The starting design is a nanobody that lays its three binding loops, CDR1 to CDR3, across a largely helical face of its target, the YfcL protein from Alteromonadaceae. No affinity has been measured here: every structure and outcome is a computed prediction.

Target sequence: MCESVNSDVAKQKFDDFVDATQAYLDGVVVYGNDQELFIASYLTGHFSLVGSNALGLDDYSLAALNRYMLESLEKAYANNEVQGQDQVQVSALWQRLFVEADVLA

Starting nanobody: QVQLQESGGGLVQAGGSLRLSCAASGSIPSSNVWTWYRQAPGKQREWVATMYSNGRTLYASSVEGRFTLSRDNAKNTVYLQMNSLKPEDTAVYYCNLLELLTEYWGQGTQVTVSS

In silico complex, binder last:
Amino acid sequence: MCESVNSDVAKQKFDDFVDATQAYLDGVVVYGNDQELFIASYLTGHFSLVGSNALGLDDYSLAALNRYMLESLEKAYANNEVQGQDQVQVSALWQRLFVEADVLA
Amino acid sequence: QVQLQESGGGLVQAGGSLRLSCAASGSIPSSNVWTWYRQAPGKQREWVATMYSNGRTLYASSVEGRFTLSRDNAKNTVYLQMNSLKPEDTAVYYCNLLELLTEYWGQGTQVTVSS
Repeated sequence: MCESVNSDVAKQKFDDFVDATQAYLDGVVVYGNDQELFIASYLTGHFSLVGSNALGLDDYSLAALNRYMLESLEKAYANNEVQGQDQVQVSALWQRLFVEADVLA
Repeated sequence: QVQLQESGGGLVQAGGSLRLSCAASGSIPSSNVWTWYRQAPGKQREWVATMYSNGRTLYASSVEGRFTLSRDNAKNTVYLQMNSLKPEDTAVYYCNLLELLTEYWGQGTQVTVSS
């Protein structure tokens, strides 16, 4: 059985990122205007589902979380759930929240 | 509109410490994300550390254990305490604030670590 300290560190970083991102989005829903509330609520729905699925698969990679998020949003956009400008805002918000460069290294 | 001003950079010998500050002008709602980036000459901008609105922090592996974020809400200021500095930490450090859905950048402060 090969379990390392790096595996525990990755899980802790995953949990911290998920908790912190959800807390931030909850705050936007509370303090934001109608458009900000809509964008944050929309992203929250996807993030909650993707995070729940990652836990069920025992997959604590932030790189995988980002891949699942992009796939989830792409499917929703293909179904025209939101208009094009709202798609841009949702995708931009996710990009600003995800700290990719170091998490993948 | 929010403006960010970094300060606290300078020249320091390897092994030394610096504390960077990033002060925001104006009122900041309770839902924000503070991030430090750095960029050395000829290199791409690199993520350093992030503080979320709930107080949780994440650090790049290259700085974890050496750098610590903190904030002073009364002053709308975040701090980056940088200990055990290495020549590889030499860069311009930029403060970034995501306030609700709006992103703000500071102008940068130079940190130089001599061997």

Residues are numbered sequentially along each chain, not by an antibody scheme. CDR1 rests near the target's Tyr24 and Gly27, while CDR2 covers the target's Phe17 and Ala20 and pairs its own Arg56 with the target's Asp16. CDR3 sets Leu98, Leu100 and Leu101 against a mostly hydrophobic patch that includes the target's Tyr24, Val28, Ile39 and Leu93. This design is the first running best.

## Variant 1: positions 31 and 99

With Ser31→Asn in CDR1 and Glu99→Gln in CDR3, the nanobody scores above the start. Ser31 hydrogen-bonds to the backbone of the target's Tyr24 and Val28; the longer Asn keeps only the Tyr24 bond but also packs against that residue. Gln99 grazes the same tyrosine, where Glu had no steady contact. Elsewhere, binder Ser30 and Leu58 lose touch with the target's Tyr31 and Lys13, respectively. Either swap could supply the gain, and both are carried forward.

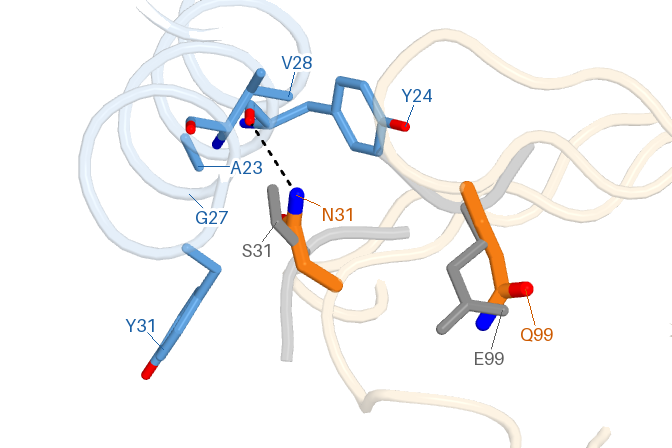
Ser31→Asn and Glu99→Gln near the target's Tyr24, Gly27 and Val28, with old side chains gray, new ones orange and target residues blue. Only one of the repeated predictions is pictured each time, with dashes for its possible hydrogen bonds; the text follows the consensus of the predictions, so the two can differ.

## Variant 2: positions 32 and 58

Asn32→Val in CDR1 and Leu58→Met in CDR2 together outperform the running best in silico, and both are kept. Position 32 only brushes the target's Tyr24 either way, and Met58 lies against the target's Phe17 as Leu did. Flexible methionine may fit the ring better, but the contacts do not explain the gain.

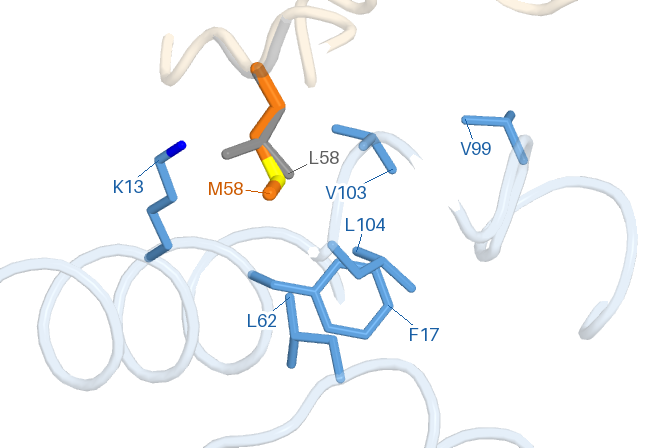
Leu58→Met beside the target's Lys13, Phe17 and Val99.

## Variant 3: positions 58 and 101

The pairing of Met58→Ile with Leu101→Pro in CDR3 is predicted to be strongly deleterious, and no reliable complex emerges. In the running best, Met58 meets the target's Phe17, and Leu101 reaches the target's Glu36, Ile39 and Leu93. Proline shortens that reach and constrains the backbone, a plausible cause, though Ile58 may contribute.

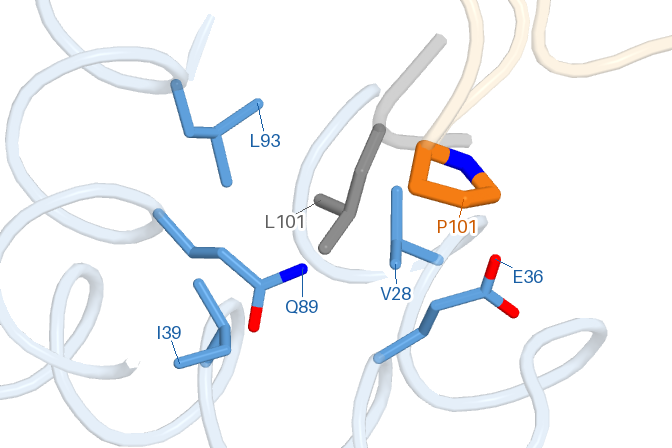
Leu101→Pro, overlaid on the earlier pose, near the target's Glu36, Ile39 and Leu93.

## Variant 4: positions 50 and 54

Thr50→Phe and Asn54→Tyr, both in CDR2, score far below the running best. Thr50 just reaches the target's Val99, and Asn54 sits against the target's Ala20 and Ala23. Alanines let a partner approach a helix closely, so an aromatic ring may lack room, although the modelled placement is too uncertain to show this.

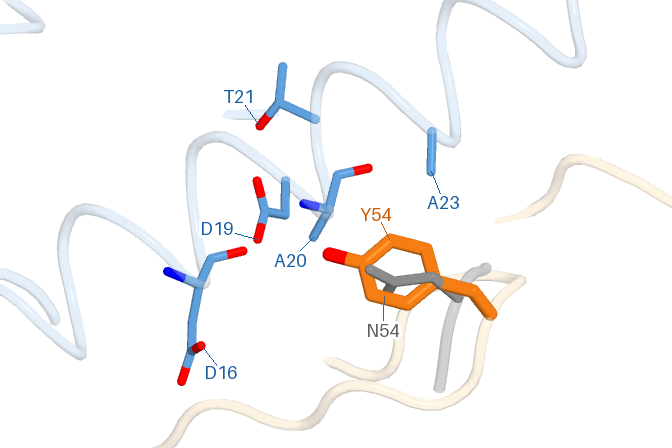
Asn54→Tyr, superimposed on the earlier pose, by the target's Ala20 and Ala23.

## Variant 5: positions 54 and 100

Combining Asn54→Leu with Leu100→Ile in CDR3 is predicted to be very harmful, leaving no dependable pose. Leu100 packs against the target's Val28, Tyr31 and Glu36, and its backbone hydrogen-bonds to the target's Tyr24. Isoleucine branches next to the backbone and might disturb that bond; equally, Leu54 might miss asparagine's polar amide.

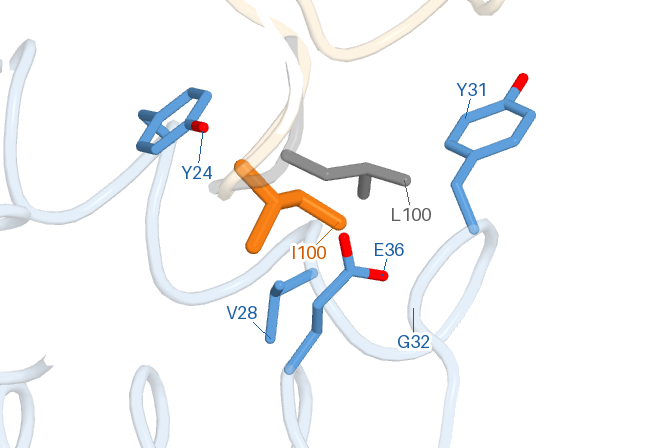
Leu100→Ile among the target's Tyr24, Val28, Tyr31 and Glu36.

## Variant 6: positions 53 and 103

Ser53→Arg in CDR2 with Glu103→Asp in CDR3 underperforms badly in silico, and its position on the target is unresolved. In the running best, Ser53 skims the target's Ala23 and Tyr24, while Glu103 forms a salt bridge with the target's Arg96. Aspartate keeps the charge but may fall short, and arginine may crowd the helix.

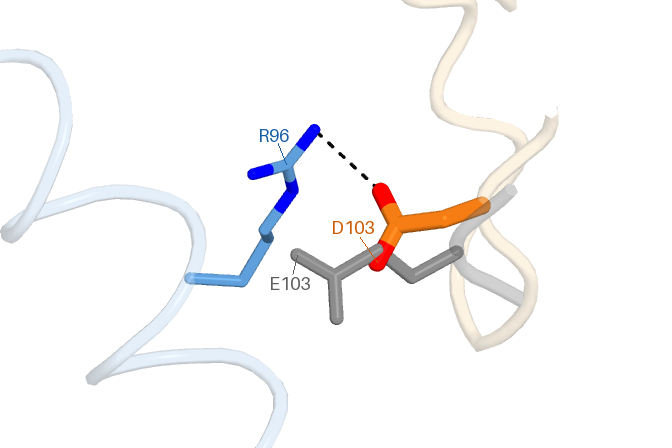
Glu103→Asp opposite the target's Arg96.

## Variant 7: positions 100 and 103

The swaps Leu100→Ile and Glu103→Ile put the design far below the running best, with no trustworthy pose. Ile103 cannot form a salt bridge with the target's Arg96. Ile100 has now appeared in two poorly scoring variants, but never alone, so its share remains uncertain.

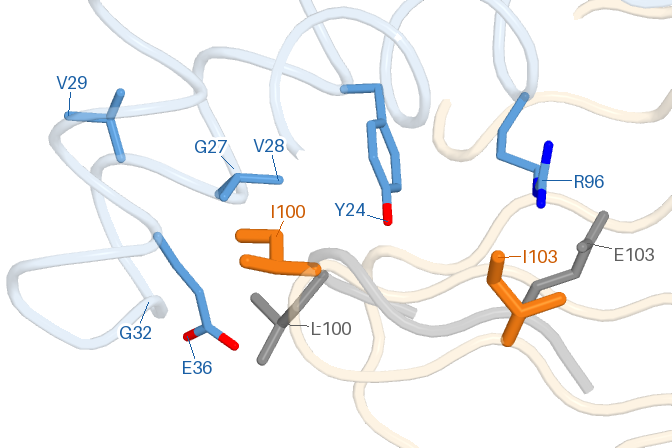
Leu100→Ile and Glu103→Ile, placed on the earlier pose, near the target's Tyr24, Val28 and Arg96.

## Variant 8: positions 52 and 98

Tyr52→Phe in CDR2 and Leu98→Phe in CDR3 are jointly predicted to be highly deleterious, and the docking becomes unreliable. Tyr52 covers the target's Phe17 and Ala20 and hydrogen-bonds to the target's Leu97 backbone, which phenylalanine's ring cannot do. Leu98 nestles among the target's Tyr24, Arg96 and Leu97, where a ring may be too bulky.

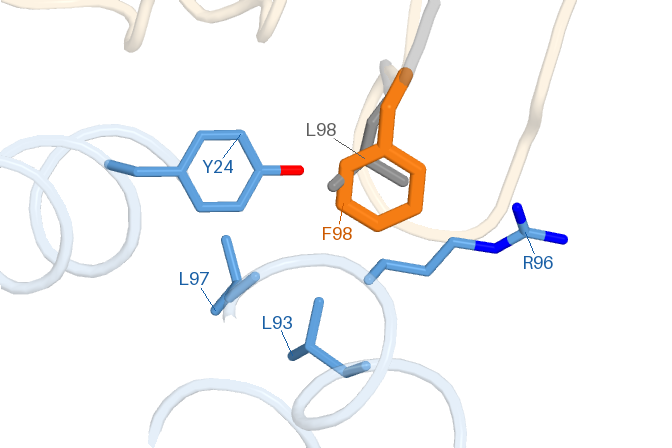
Leu98→Phe amid the target's Tyr24, Arg96 and Leu97.

## Variant 9: positions 98 and 101

With Leu98→Asp and Leu101→Asp, the score falls far below the running best and no convincing complex forms. Both leucines cover largely nonpolar surface, where burying a carboxylate is costly. Asp101 would also face the target's Glu36, a likely repulsion.

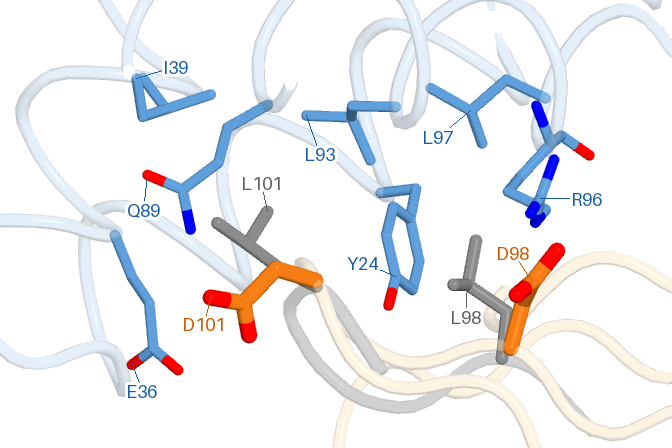
Leu98→Asp and Leu101→Asp, mapped onto the earlier pose, by the target's Tyr24, Glu36, Ile39 and Leu93.

## Variant 10: positions 98 and 101 again

Leu98→Ile plus Leu101→Val underperforms by a wide margin in silico. Ile98 retains the target's Tyr24 and Arg96 but loses Leu97. Val101 retains the target's Glu36 but loses Ile39 and Leu93. The missing contacts are all hydrophobic, suggesting that this patch needs leucine's shape and reach as well as its nonpolar character.

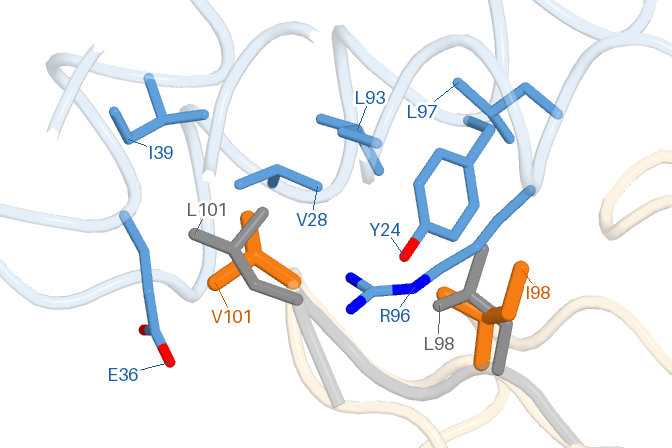
Leu98→Ile and Leu101→Val facing the target's Ile39, Leu93 and Leu97.

## Variant 11: positions 52 and 103

Tyr52→Val and Glu103→Trp are predicted to be severely harmful as a pair, with no pose to rely on. Valine offers much less surface to the target's Phe17 and Ala20, and tryptophan gives up the charge that pairs with the target's Arg96. Either loss could account for the result.

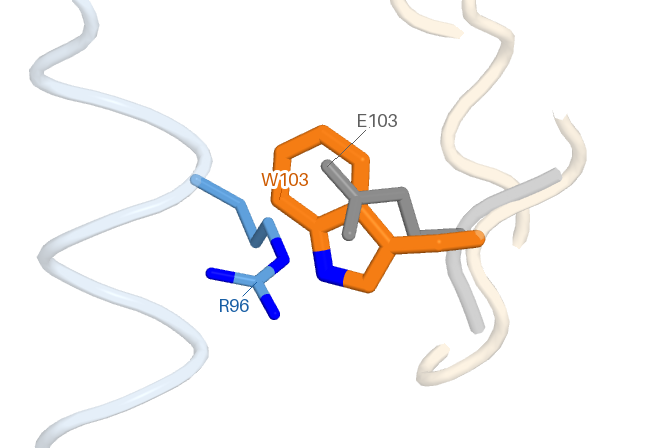
Glu103→Trp, set on the earlier pose, next to the target's Arg96.

## Variant 12: positions 59 and 103

A variant carrying Tyr59→Val in CDR2 and Glu103→Trp scores far below the running best and finds no settled placement. Tyr59 has no steady target contact at this stage, so suspicion falls on the lost salt bridge to the target's Arg96. An effect of Val59 on the nanobody's own fold remains possible.

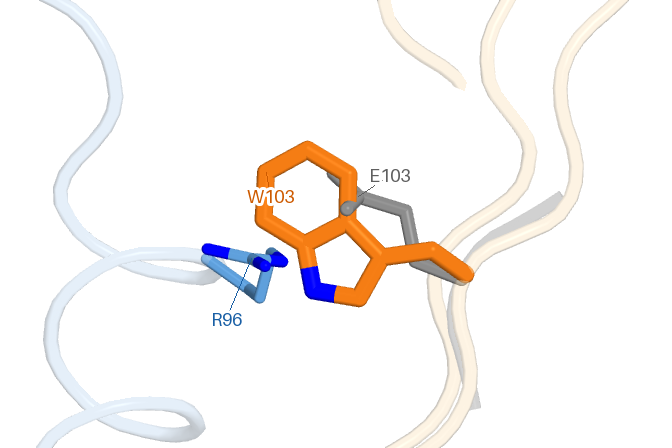
Glu103→Trp and the target's Arg96, with the variant aligned to the earlier pose.

## Variant 13: positions 31 and 54

Asn31→His together with Asn54→Tyr is predicted to be strongly deleterious, and the binding geometry is left in doubt. Both asparagines lie close against one target helix, Asn31 at Tyr24 and Gly27, Asn54 at Ala20 and Ala23. Rings may fit poorly so near its backbone.

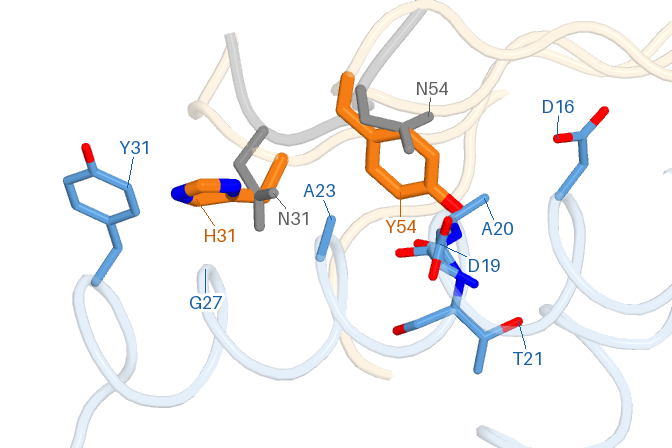
Asn31→His and Asn54→Tyr, overlaid on the earlier pose, along the target's Ala20, Ala23 and Gly27.

## Variant 14: positions 31 and 52

Asn31→Arg and Tyr52→Ile underperform heavily in silico, yielding no credible pose. Long arginine may be unable to reproduce Asn31's hydrogen bond to the target's Tyr24 backbone. Isoleucine, like valine earlier, removes the flat ring that lies against the target's Phe17.

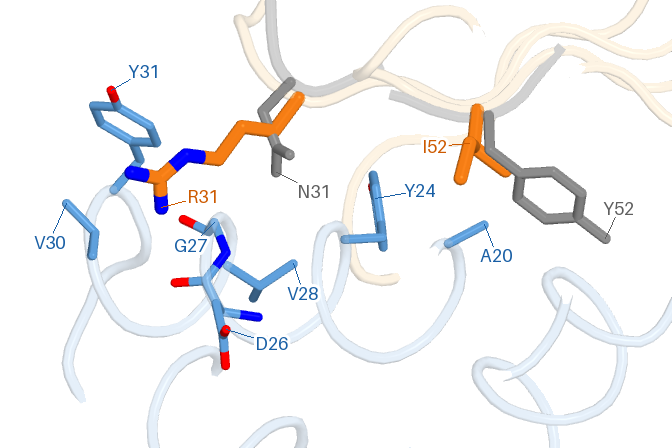
Asn31→Arg and Tyr52→Ile, superimposed on the earlier pose, near the target's Ala20, Tyr24 and Gly27.

## Variant 15: positions 53 and 56

Ser53→Asp and Arg56→Lys, both in CDR2, score below the running best. Lys56 preserves the salt bridge to the target's Asp16, and binder Tyr37 gains a hydrogen bond to the target's Arg96. Asp53 loses serine's faint contact with the helix and brings a charge toward an already acidic surface, which may explain the decline.

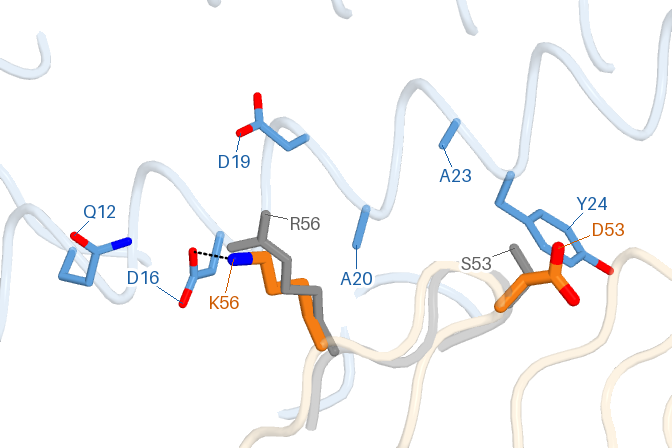
Ser53→Asp and Arg56→Lys near the target's Asp16, Asp19 and Ala23.

## Variant 16: positions 52 and 56

Tyr52→Phe with Arg56→Thr is predicted to be neutral, so the running best stands. Phe52 loses the hydrogen bond to the target's Leu97, keeps Phe17 and Ala20, and adds Val99. Thr56 trades the salt bridge for packing on the target's Ala20. Neither polar link appears essential, which points to Phe98 as the likelier problem in variant 8.

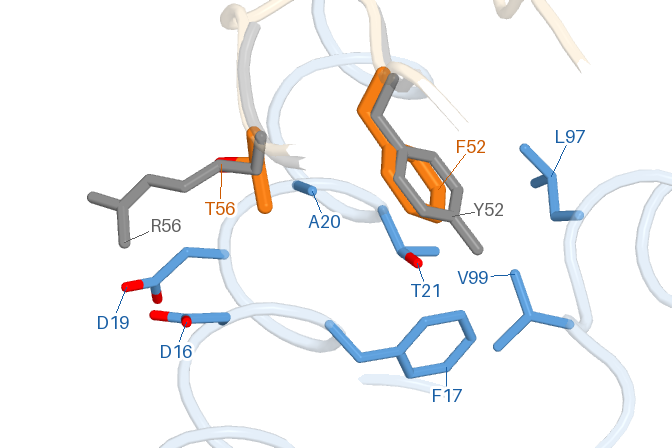
Tyr52→Phe and Arg56→Thr by the target's Asp16, Phe17, Ala20 and Val99.

## Variant 17: positions 52 and 100

Tyr52→Phe paired with Leu100→Gly is predicted to be beneficial and becomes the running best. Phe52 again reaches the target's Val99. Gly100 gives up leucine's packing but keeps the backbone hydrogen bond to the target's Tyr24. Elsewhere, binder Val33 (through a backbone bond) and Thr35 gain hydrogen bonds to the target's Arg96, and Met58 meets the target's Lys13. Glycine may let the nanobody settle closer, though neither swap is tested alone.

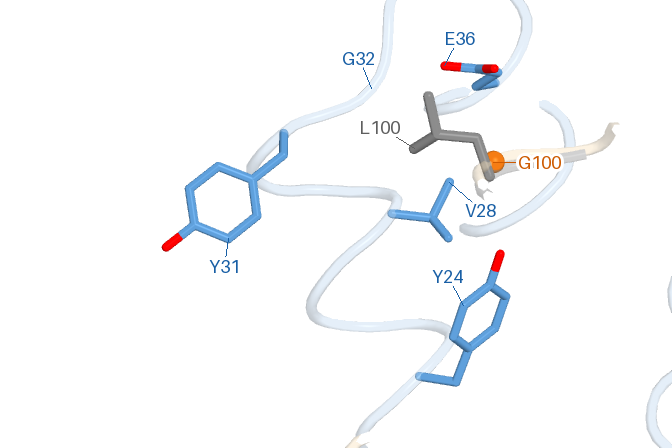
Leu100→Gly beside the target's Tyr24, Val28, Tyr31 and Glu36.

## Variant 18: positions 31 and 32

Asn31→Thr and Val32→Met in CDR1 score below the running best and are not kept. Thr31 still lies against the target's Tyr24 and Gly27 but loses the backbone hydrogen bond. Met32 touches that tyrosine as lightly as valine does, making the lost bond the likelier cause.

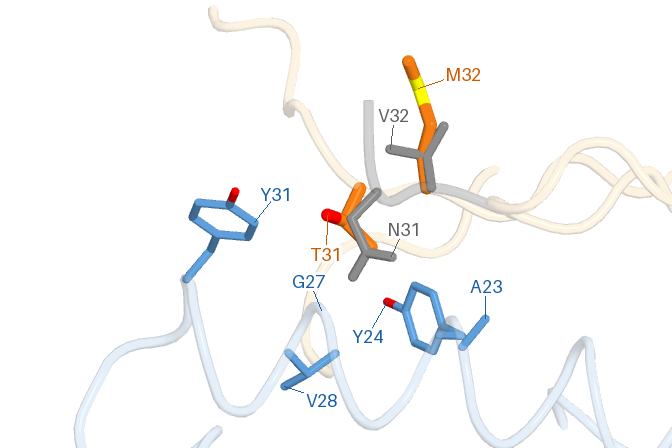
Asn31→Thr and Val32→Met near the target's Tyr24 and Gly27.

## The resulting design

Variant 17 is the overall best, scoring far above the start with a confidently modelled interface. It carries Ser31→Asn, Asn32→Val, Tyr52→Phe, Leu58→Met, Glu99→Gln and Leu100→Gly.

Final nanobody: QVQLQESGGGLVQAGGSLRLSCAASGSIPSNVVWTWYRQAPGKQREWVATMFSNGRTMYASSVEGRFTLSRDNAKNTVYLQMNSLKPEDTAVYYCNLLQGLTEYWGQGTQVTVSS

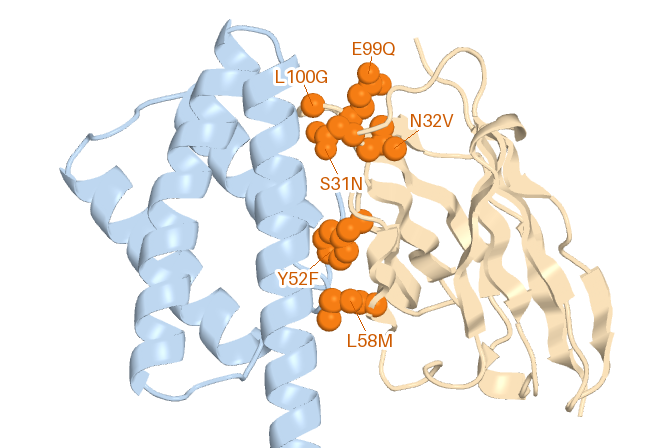
The whole final complex, with the target pale blue, the binder pale orange and side chains that differ from the start as orange spheres.

Because swaps come in pairs, preferences at single positions are inferences. The predictions favor leucine at binder positions 98 and 101, filling the patch around the target's Tyr24, Ile39, Leu93 and Leu97. They also favor an aromatic ring at 52 and methionine at 58, against the target's Phe17 and Val99.

Among polar contacts, they favor Glu103 opposite the target's Arg96, which binder Val33, Thr35 and Asn96 also engage. The target's Tyr24 is best served by Asn31 and by the backbone at binder position 100, where glycine suffices. The salt bridge from binder Arg56 to the target's Asp16 appears replaceable.

The predictions argue against bulky side chains at binder positions 31 and 54, charge at 53, and isoleucine at 100. They also disfavor replacing Glu103, removing the ring at 52, or shortening, charging or reshaping the leucines at 98 and 101.